A methionine in the N-terminal helix of the target, a DUF4442 domain-containing protein from Deinococcus, sat in the middle of this site, ringed by leucine and aromatic side chains from a 92-residue helical minibinder.

Target sequence: MQTEMLTQMLATVPFNGWMNVQVTDLKPGEATCTLEPRQDLLNHIGTLHAAVQFGLAESACGVAIAGSLPGGLRAYTPLITSVNFQYVAALKGKGTARAHIEQDTMRHLLAELEAAGKTRVDVHVEVTGEDGIVAAAGTLEWYVRKNQS

Starting binder: SSYLEELFEEGEELLEEILENKKDLDEDTRKELIKRLHNIIFYRVAKEYFGDNEYYKGALSSINKKAKKHLDFLRKNYPEYFTDEELDKAYN

Folding the sequences together gives this model.
């Protein structure tokens, strides 16, 4: 039930639903998402399009942040602000993204949200193919702020 | 556990409560009813998680429309199996 509801929640953004991104795991500071290839998601050589690999990575980062928000999106709004992302190998077949927030970063996130109602958080992400080889990786910076009540 | 995990756990417990002591149905029908209840309870969870956040009002409205379709279906087709009280609890 949890991963199915997380997948449905992710799909409320139509672009994520169009890619058919699945949430397969959520742990403190960690999220895993997958995506099956479709002809319209491939580049000219039949591997997963670079933009789709980023979309999958961004989805995993967003889920990791959403799962870490005390009080949820009711209380806080996350916005992506900066991206460092590198493509290092072709990705054929099913894509897997694993997003990770380091323990120290998580502590600062929670402490700063408590103290100031806003923070910036780096989320690390790797995209792998079925062979386990990293196809893309990077760091996405997010701005998180408390909603007005 | 996180706030989101707690909301999902509350939703799962409610699903189990509603299905407790229900009379047997064939396997395919039971799976269908569980799926419909899951969509109704998903709105309950999403409503609490998103709250009044204006950036997610459209998403929440879409989830609500889907939940209402399942709610109406259960009320129409399974009135002897689900009480209005049970369905209202799942939706609210």
């Amino acid at each position: 039930m949890q991963t199915e509801m997380l997948t449905q929640m992710l799909a409320t953004v139509p672009f994520n639903g169009w890619m058919n991104v699945q949430v397969t795991d959520l742990k403190p500071g960690e999220a895993t998402c997958t995506l099956e290839p479709r002809q319209d998601l491939l580049n000219h050589i039949g591997t997963l399009h670079a933009a789709v690999q980023f979309g999958l990575a961004e989805s995993a980062c967003g889920v990791a942040i959403a799962g870490s928000l005390p009080g949820g999106l009711r209380a806080y709004t996350p916005l992506i602000t900066s991206v460092n992302f590198q493509y290092v190998a072709a990705l054929k077949g099913k894509g897997t993204a694993r997003a990770h927030i380091e323990q120290d970063t998580m502590r600062h996130l929670l402490a700063e949200l408590e103290a100031a109602g806003k923070t910036r958080v780096d989320v690390h992400v790797e995209v792998t193919g079925e062979d386990g080889i990293v196809a893309a990786a990077g760091t996405l910076e997010w701005y998180v702020r408390k909603n007005q009540s | 556990s996180s706030y989101l995990e707690e909301l999902f756990e509350e939703g799962e417990e409610l699903l189990e409560e509603i299905l407790e002591n229900k009379k047997d149905l064939d396997e395919d029908t039971r799976k269908e009813l569980i799926k419909r209840l899951h969509n109704i309870i998903f709105y309950r969870v999403a409503k609490e998680y998103f709250g009044d956040n204006e950036y997610y009002k459209g998403a929440l409205s879409s989830i609500n429309k889907k939940a209402k379709k399942h709610l109406d279906f259960l009320r129409k087709n399974y009135p002897e199996y689900f009480t209005d009280e049970e369905l209202d609890k799942a939706y609210n």

That methionine was Met9. Together with the target's Met1, Met5 and Leu6, it formed a greasy strip facing the binder's first two helices, while the target loop around Leu73 and Arg74 offered backbone hydrogen bonds and a positive charge. Nobody measured binding here; all structures and outcomes were computed predictions. At each step, a script made one or more replacements in the running best.

The first step was F42Y, in the binder's second helix. With this replacement, predicted affinity for the target fell. Binder Phe42 had rested against the target's Met5, Gln8 and Met9, whereas the tyrosine kept only Met5, and binder Leu15 also lost target Met1. A hydroxyl is costly to bury without a partner, which may have pushed the ring aside in this setting. The starting design remained the running best.

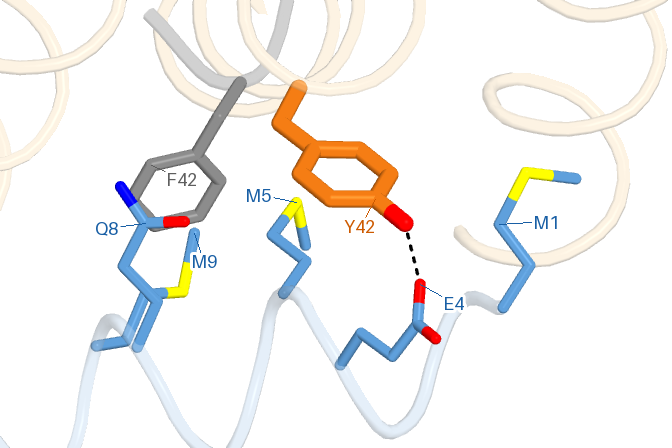
F42Y, with the old side chain in gray, the new one in orange, and target Met1, Glu4, Met5, Gln8 and Met9 in blue. The close-ups each come from a single predicted structure, whose polar contacts are dashed; a bond that most other predictions lack is treated as absent in the text.

Next came F8L, in the first helix. Benchmarked against the running best, this variant ranked far higher for predicted binding. Binder Phe8 had touched the target's Gln2, Met5, Leu6 and Met9, and leucine kept all but Met9. Meanwhile, binder His38 gained a hydrogen bond to target Gln8, and binder Val45 and Phe50 reached target Met5 and Thr12, respectively. The smaller hydrophobic side chain probably let the second helix settle more closely against the target. F8L was carried forward.

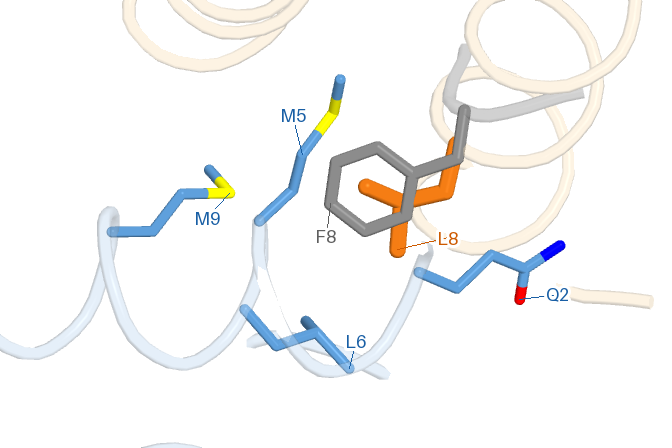
F8L beside target Gln2, Met5, Leu6 and Met9.

For L4F, one turn earlier in the same helix, the computed call was much weaker binding than the running best. Binder Leu4 had nestled against the target's Leu6, Met9 and Gly67. Phenylalanine kept these and added target Leu26, so the contacts alone did not explain the drop. A rigid ring may have fitted this spot less well than a branched chain. Leu4 stayed.

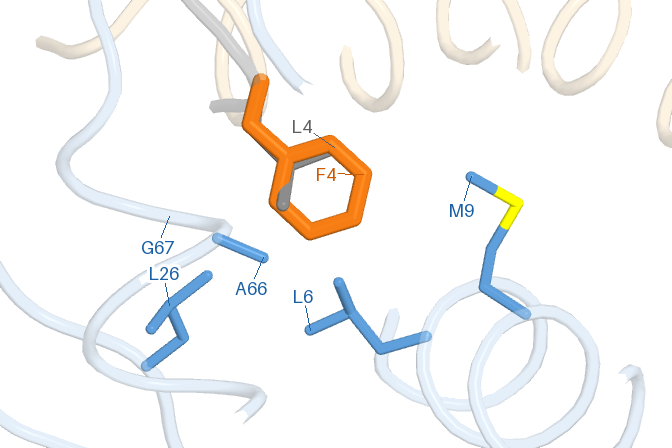
L4F among target Leu6, Met9, Leu26, Ala66 and Gly67.

The following step combined Y3R and E12L in the first helix with Y49W in the second. Predicted binding with this set worsened sharply. Beforehand, binder Tyr3 had covered target Gly71 and Gly72, and binder Glu12 had leaned on target Met1. Binder Tyr49 had sat among the target's Met9, Ala66, Gly72 and Leu73 while bonding to the loop backbone. The variant could not be placed reliably on the target, so there were no new contacts to interpret, and no single replacement could be blamed. All were discarded.

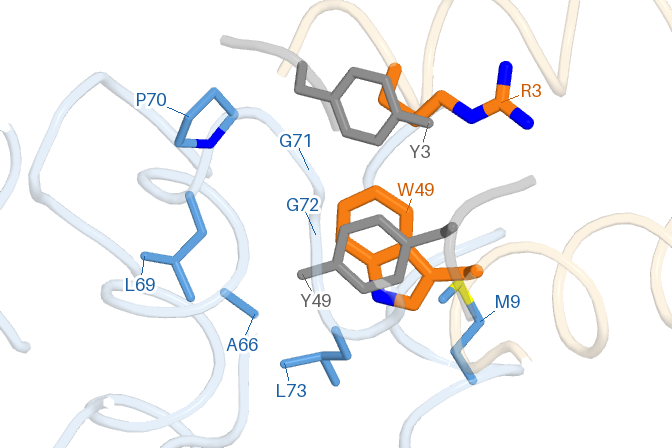
Y49W and Y3R near target Met9, Ala66 and the stretch from Leu69 to Leu73.

F50M and N53R changed the end of the second helix and the loop after it. The modelled outcome, relative to the running best, was a large loss. Binder Phe50 had pressed against the target's Met9, Thr12 and Leu73, but methionine only grazed these and Arg74. Binder Arg53 preserved the asparagine's hydrogen bonds to target Leu73 and Thr77 and added one to Asn147, while binder Tyr55 lost target Thr77. The extra polar contact apparently could not offset looser packing, although the replacements were not tested separately. Neither was kept.

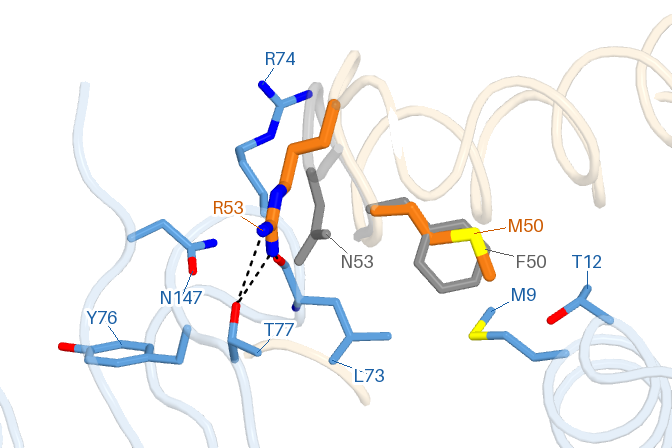
N53R and F50M with target Met9, Thr12, Leu73, Arg74, Thr77 and Asn147.

Then E9K in the first helix was joined by H38F and F42Y in the second. When the binder carried all three, its predicted affinity rose. Binder Lys9 merely brushed target Gln2, as the glutamate had. Binder Phe38 kept the histidine's contacts with target Met1, Glu4 and Met5, and lay against Gln8 instead of hydrogen bonding to it. Binder Tyr42 now retained target Met5, Gln8 and Met9 and bonded to the backbone of Gln8 and Met9, while binder Tyr56 reached target Thr12.

The tyrosine that had hurt earlier thus found hydrogen bond partners, perhaps because Leu8 and Phe38 had changed its surroundings on the binder. The credit belonged to the set as a whole, which became part of the running best.

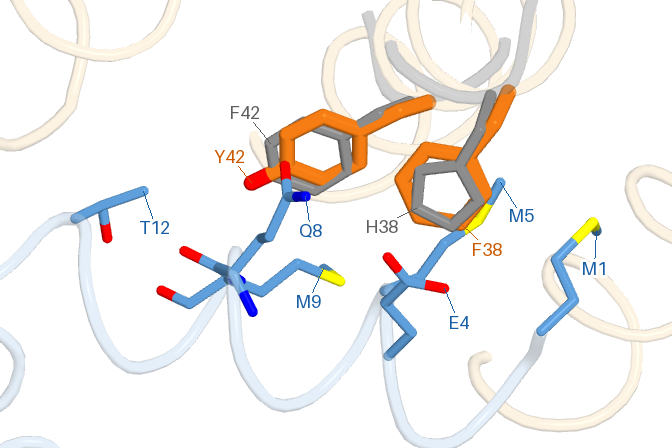
H38F and F42Y along target Met1, Glu4, Met5, Gln8, Met9 and Thr12.

S2T altered the binder's N-terminal loop. Set against the running best, it ranked about equally for predicted binding. Threonine preserved the serine's hydrogen bond to the backbone of target Gly67 and added packing against the target's Pro28 and Gly67. An extra methyl group at the rim seemed to be worth little, and Ser2 was retained.

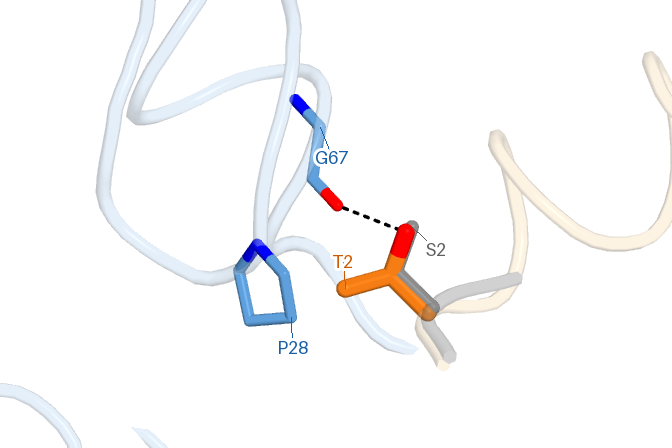
S2T next to target Pro28 and Gly67.

For F73Y, in the binder's third helix, the computed binding call was essentially unchanged. Neither ring made lasting contact with the target, which probably left the added hydroxyl little to influence. Elsewhere, binder Glu5 picked up target Leu26 without evident benefit. The replacement was not adopted.

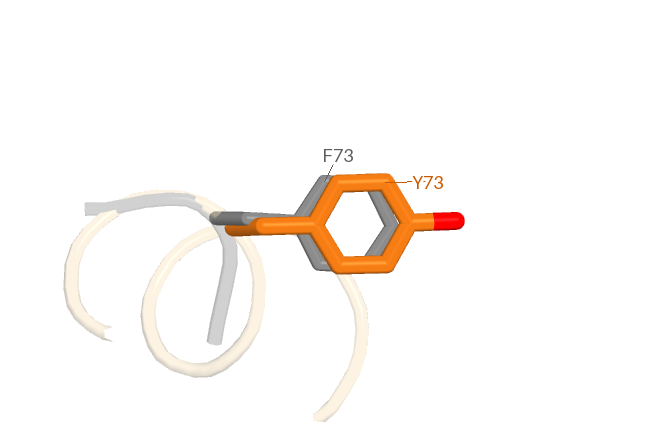
F73Y on the binder, with no target residue close enough to be drawn.

Another step paired I41P with F50M, both in the second helix. Predicted binding with the pair worsened. Binder Pro41 still touched target Met5, as isoleucine had, but proline lacks the amide hydrogen that a helix normally uses. Binder Met50 only skimmed target Leu73 and Arg74, giving up the ring's hold on Met9 and Thr12, and binder Tyr56 lost target Thr12 too. New contacts from binder Leu4 to target Ala66 and from binder Glu12 to target Gln2 did not compensate. Helix strain, the missing ring or both could have been responsible, and the pair was dropped.

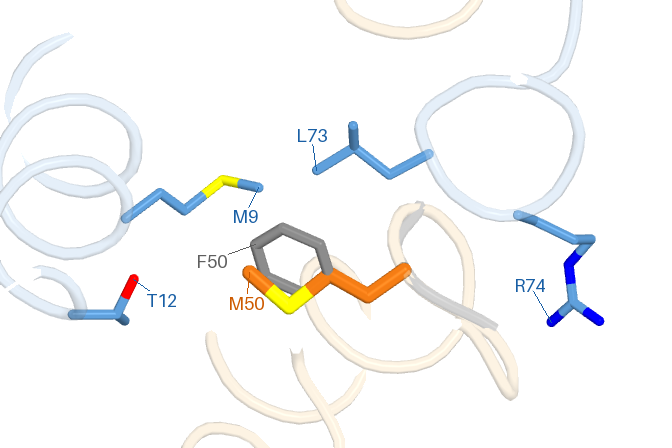
F50M facing target Met9, Thr12, Leu73 and Arg74.

The predicted outcome for A59T in the third helix, compared with the running best, was a loss. Threonine touched target Thr12 just as alanine had, but binder Phe50 and Tyr56 both lost contact with that residue. The larger, branched side chain may have acted as a spacer that held its neighbours away. Ala59 stayed.

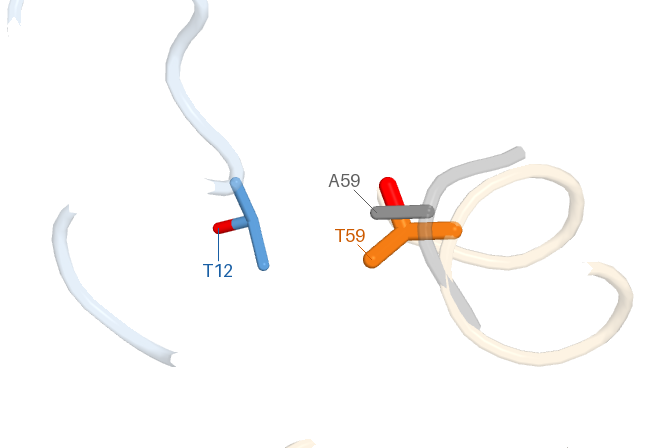
A59T opposite target Thr12.

L15F in the first helix then came with Y49F in the second. With both in place, the binder's expected affinity rose. Binder Phe15 lay against target Met1, like the leucine before it. Binder Phe49 gave up the tyrosine's hydrogen bond to the backbone of target Ala66, but kept its seat among the target's Met9, Ala66, Gly72 and Leu73 and its backbone pairing with Leu73 and Arg74. Binder Glu12 gained packing with target Gln2 and binder Val45 with target Met9, while binder Tyr56 lost target Thr12. The hydroxyl therefore looked dispensable, though either replacement could have supplied the gain. Both were carried forward.

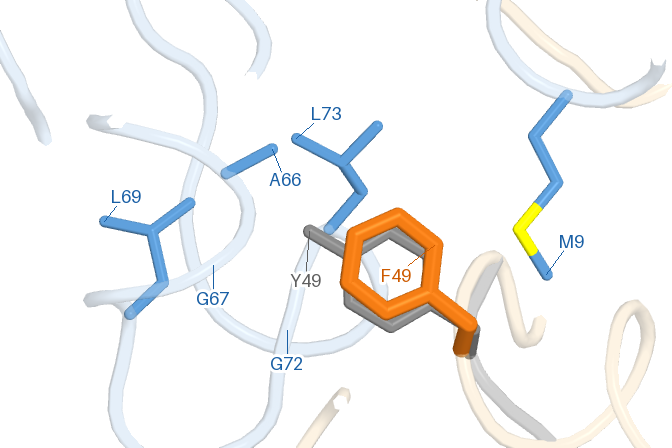
Y49F among target Met9, Ala66, Gly67, Leu69, Gly72 and Leu73.

L4N returned to the start of the first helix. Benchmarked against the running best, it ranked lower for predicted binding. Asparagine made a hydrogen bond to the backbone of target Ala66 but surrendered the leucine's contacts with target Leu6, Met9, Leu26 and Gly67. Binder Tyr3 slipped off target Gly72, binder Phe49 left target Ala66, and binder Lys47 lost its backbone bond to target Arg74. Taken with L4F, this suggested a need for both hydrophobicity and a leucine-like shape. Leu4 was kept.

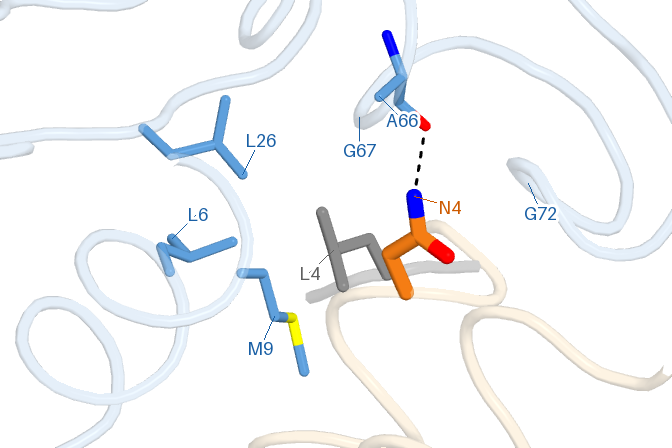
L4N with target Leu6, Met9, Leu26, Ala66, Gly67 and Gly72.

For L8S, the modelled call was weaker binding than the running best. Binder Leu8 had spanned the target's Gln2, Met5 and Leu6. Serine touched and hydrogen bonded only to target Gln2, while binder Glu12 lost its own hold on that glutamine. Trimming phenylalanine to leucine had helped, but serine was presumably too small and polar to cover the greasy strip. Leu8 remained.

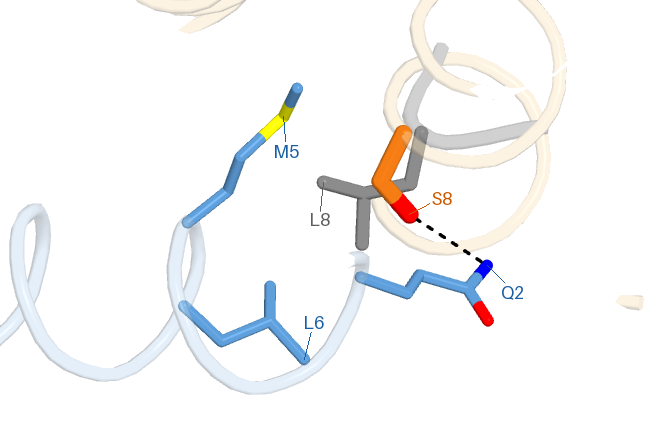
L8S beside target Gln2, Met5 and Leu6.

Predicted binding with F50Y, at the end of the second helix, held about level. Tyrosine kept the ring against target Met9 and Leu73 and added a hydrogen bond to the Met9 backbone. It lost target Thr12, however, and binder Val45 lost target Met9. The gains and losses plausibly cancelled, and the running best kept Phe50.

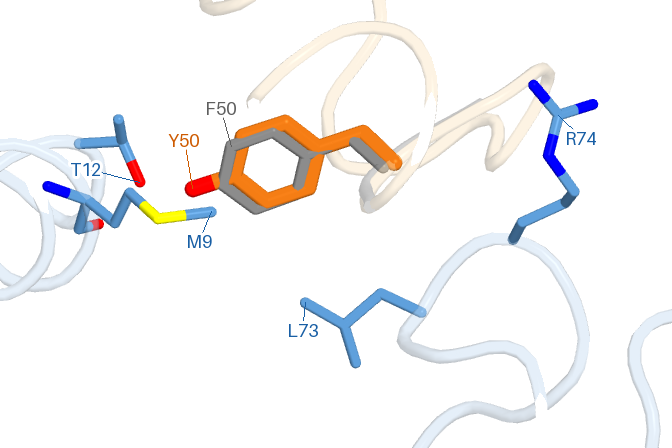
F50Y against target Met9, Thr12, Leu73 and Arg74.

L8N in the first helix was tried with Y42T and E48Q in the second. The computed binding outcome, against the running best, was a large loss. Binder Asn8 traded the leucine's packing for a hydrogen bond to the backbone of target Gln2. Binder Thr42 reached only target Met5, losing the tyrosine's packing and bonds at Gln8 and Met9. Binder Gln48 kept the backbone bond to target Arg74 but, being neutral, lost the salt bridge. Target Met9 also exchanged binder Leu4 and Val45 for binder Ala46 and Ile63, and the latter reached target Thr12. Any of the replacements could have contributed, and none was kept.

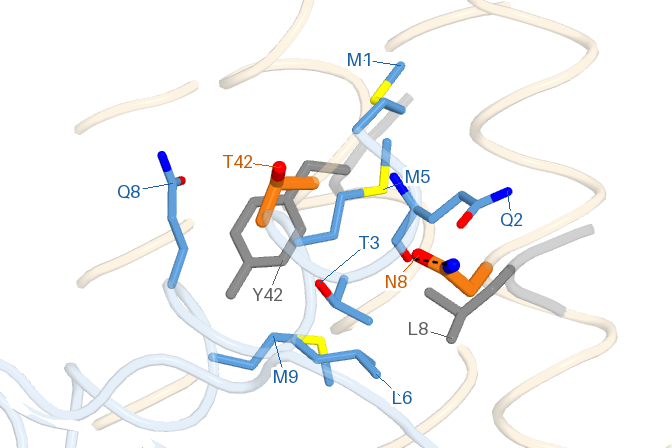
Y42T and L8N along target Met1, Gln2, Thr3, Met5, Leu6, Gln8 and Met9.

The best design overall was the one reached with L15F and Y49F, which carried F8L, E9K, L15F, H38F, F42Y and Y49F in all. It ranked far above the start for predicted binding, and its interface was modelled with confidence.

Final binder: SSYLEELLKEGEELFEEILENKKDLDEDTRKELIKRLFNIIYYRVAKEFFGDNEYYKGALSSINKKAKKHLDFLRKNYPEYFTDEELDKAYN

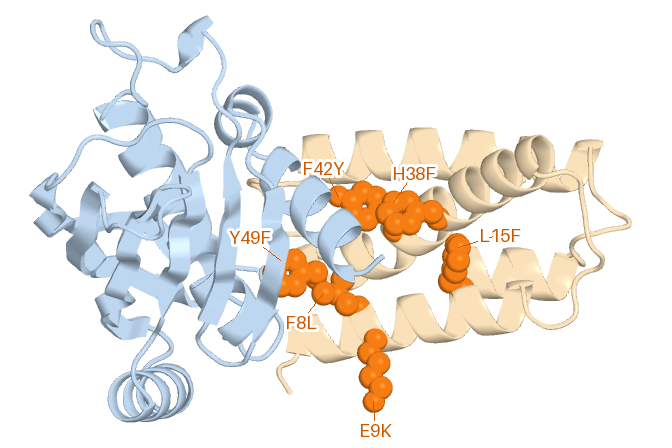
The final complex, with the target in pale blue, the binder in pale orange, and side chains that differ from the start as orange spheres.

Along the target's methionine-rich strip, the predictions favored hydrophobic side chains of closely matched size. That meant leucine at binder positions 4 and 8, supported by Ile41 and Val45, with a small alanine at 59 opposite target Thr12. Binder Phe15, Phe38 and Tyr42 were favored as parts of combinations, the tyrosine when it could bond to the target backbone. At the target loop, the preferred binder had aromatic rings at 49 and 50, backbone pairing with target Leu73 and Arg74, and its Glu48 facing that arginine. The predictions argued against phenylalanine or small polar residues at binder positions 4 and 8, and against threonine at 59. Less certainly, since they appeared only in combinations, they also disfavored methionine at 50, proline at 41, threonine at 42 and tryptophan at 49.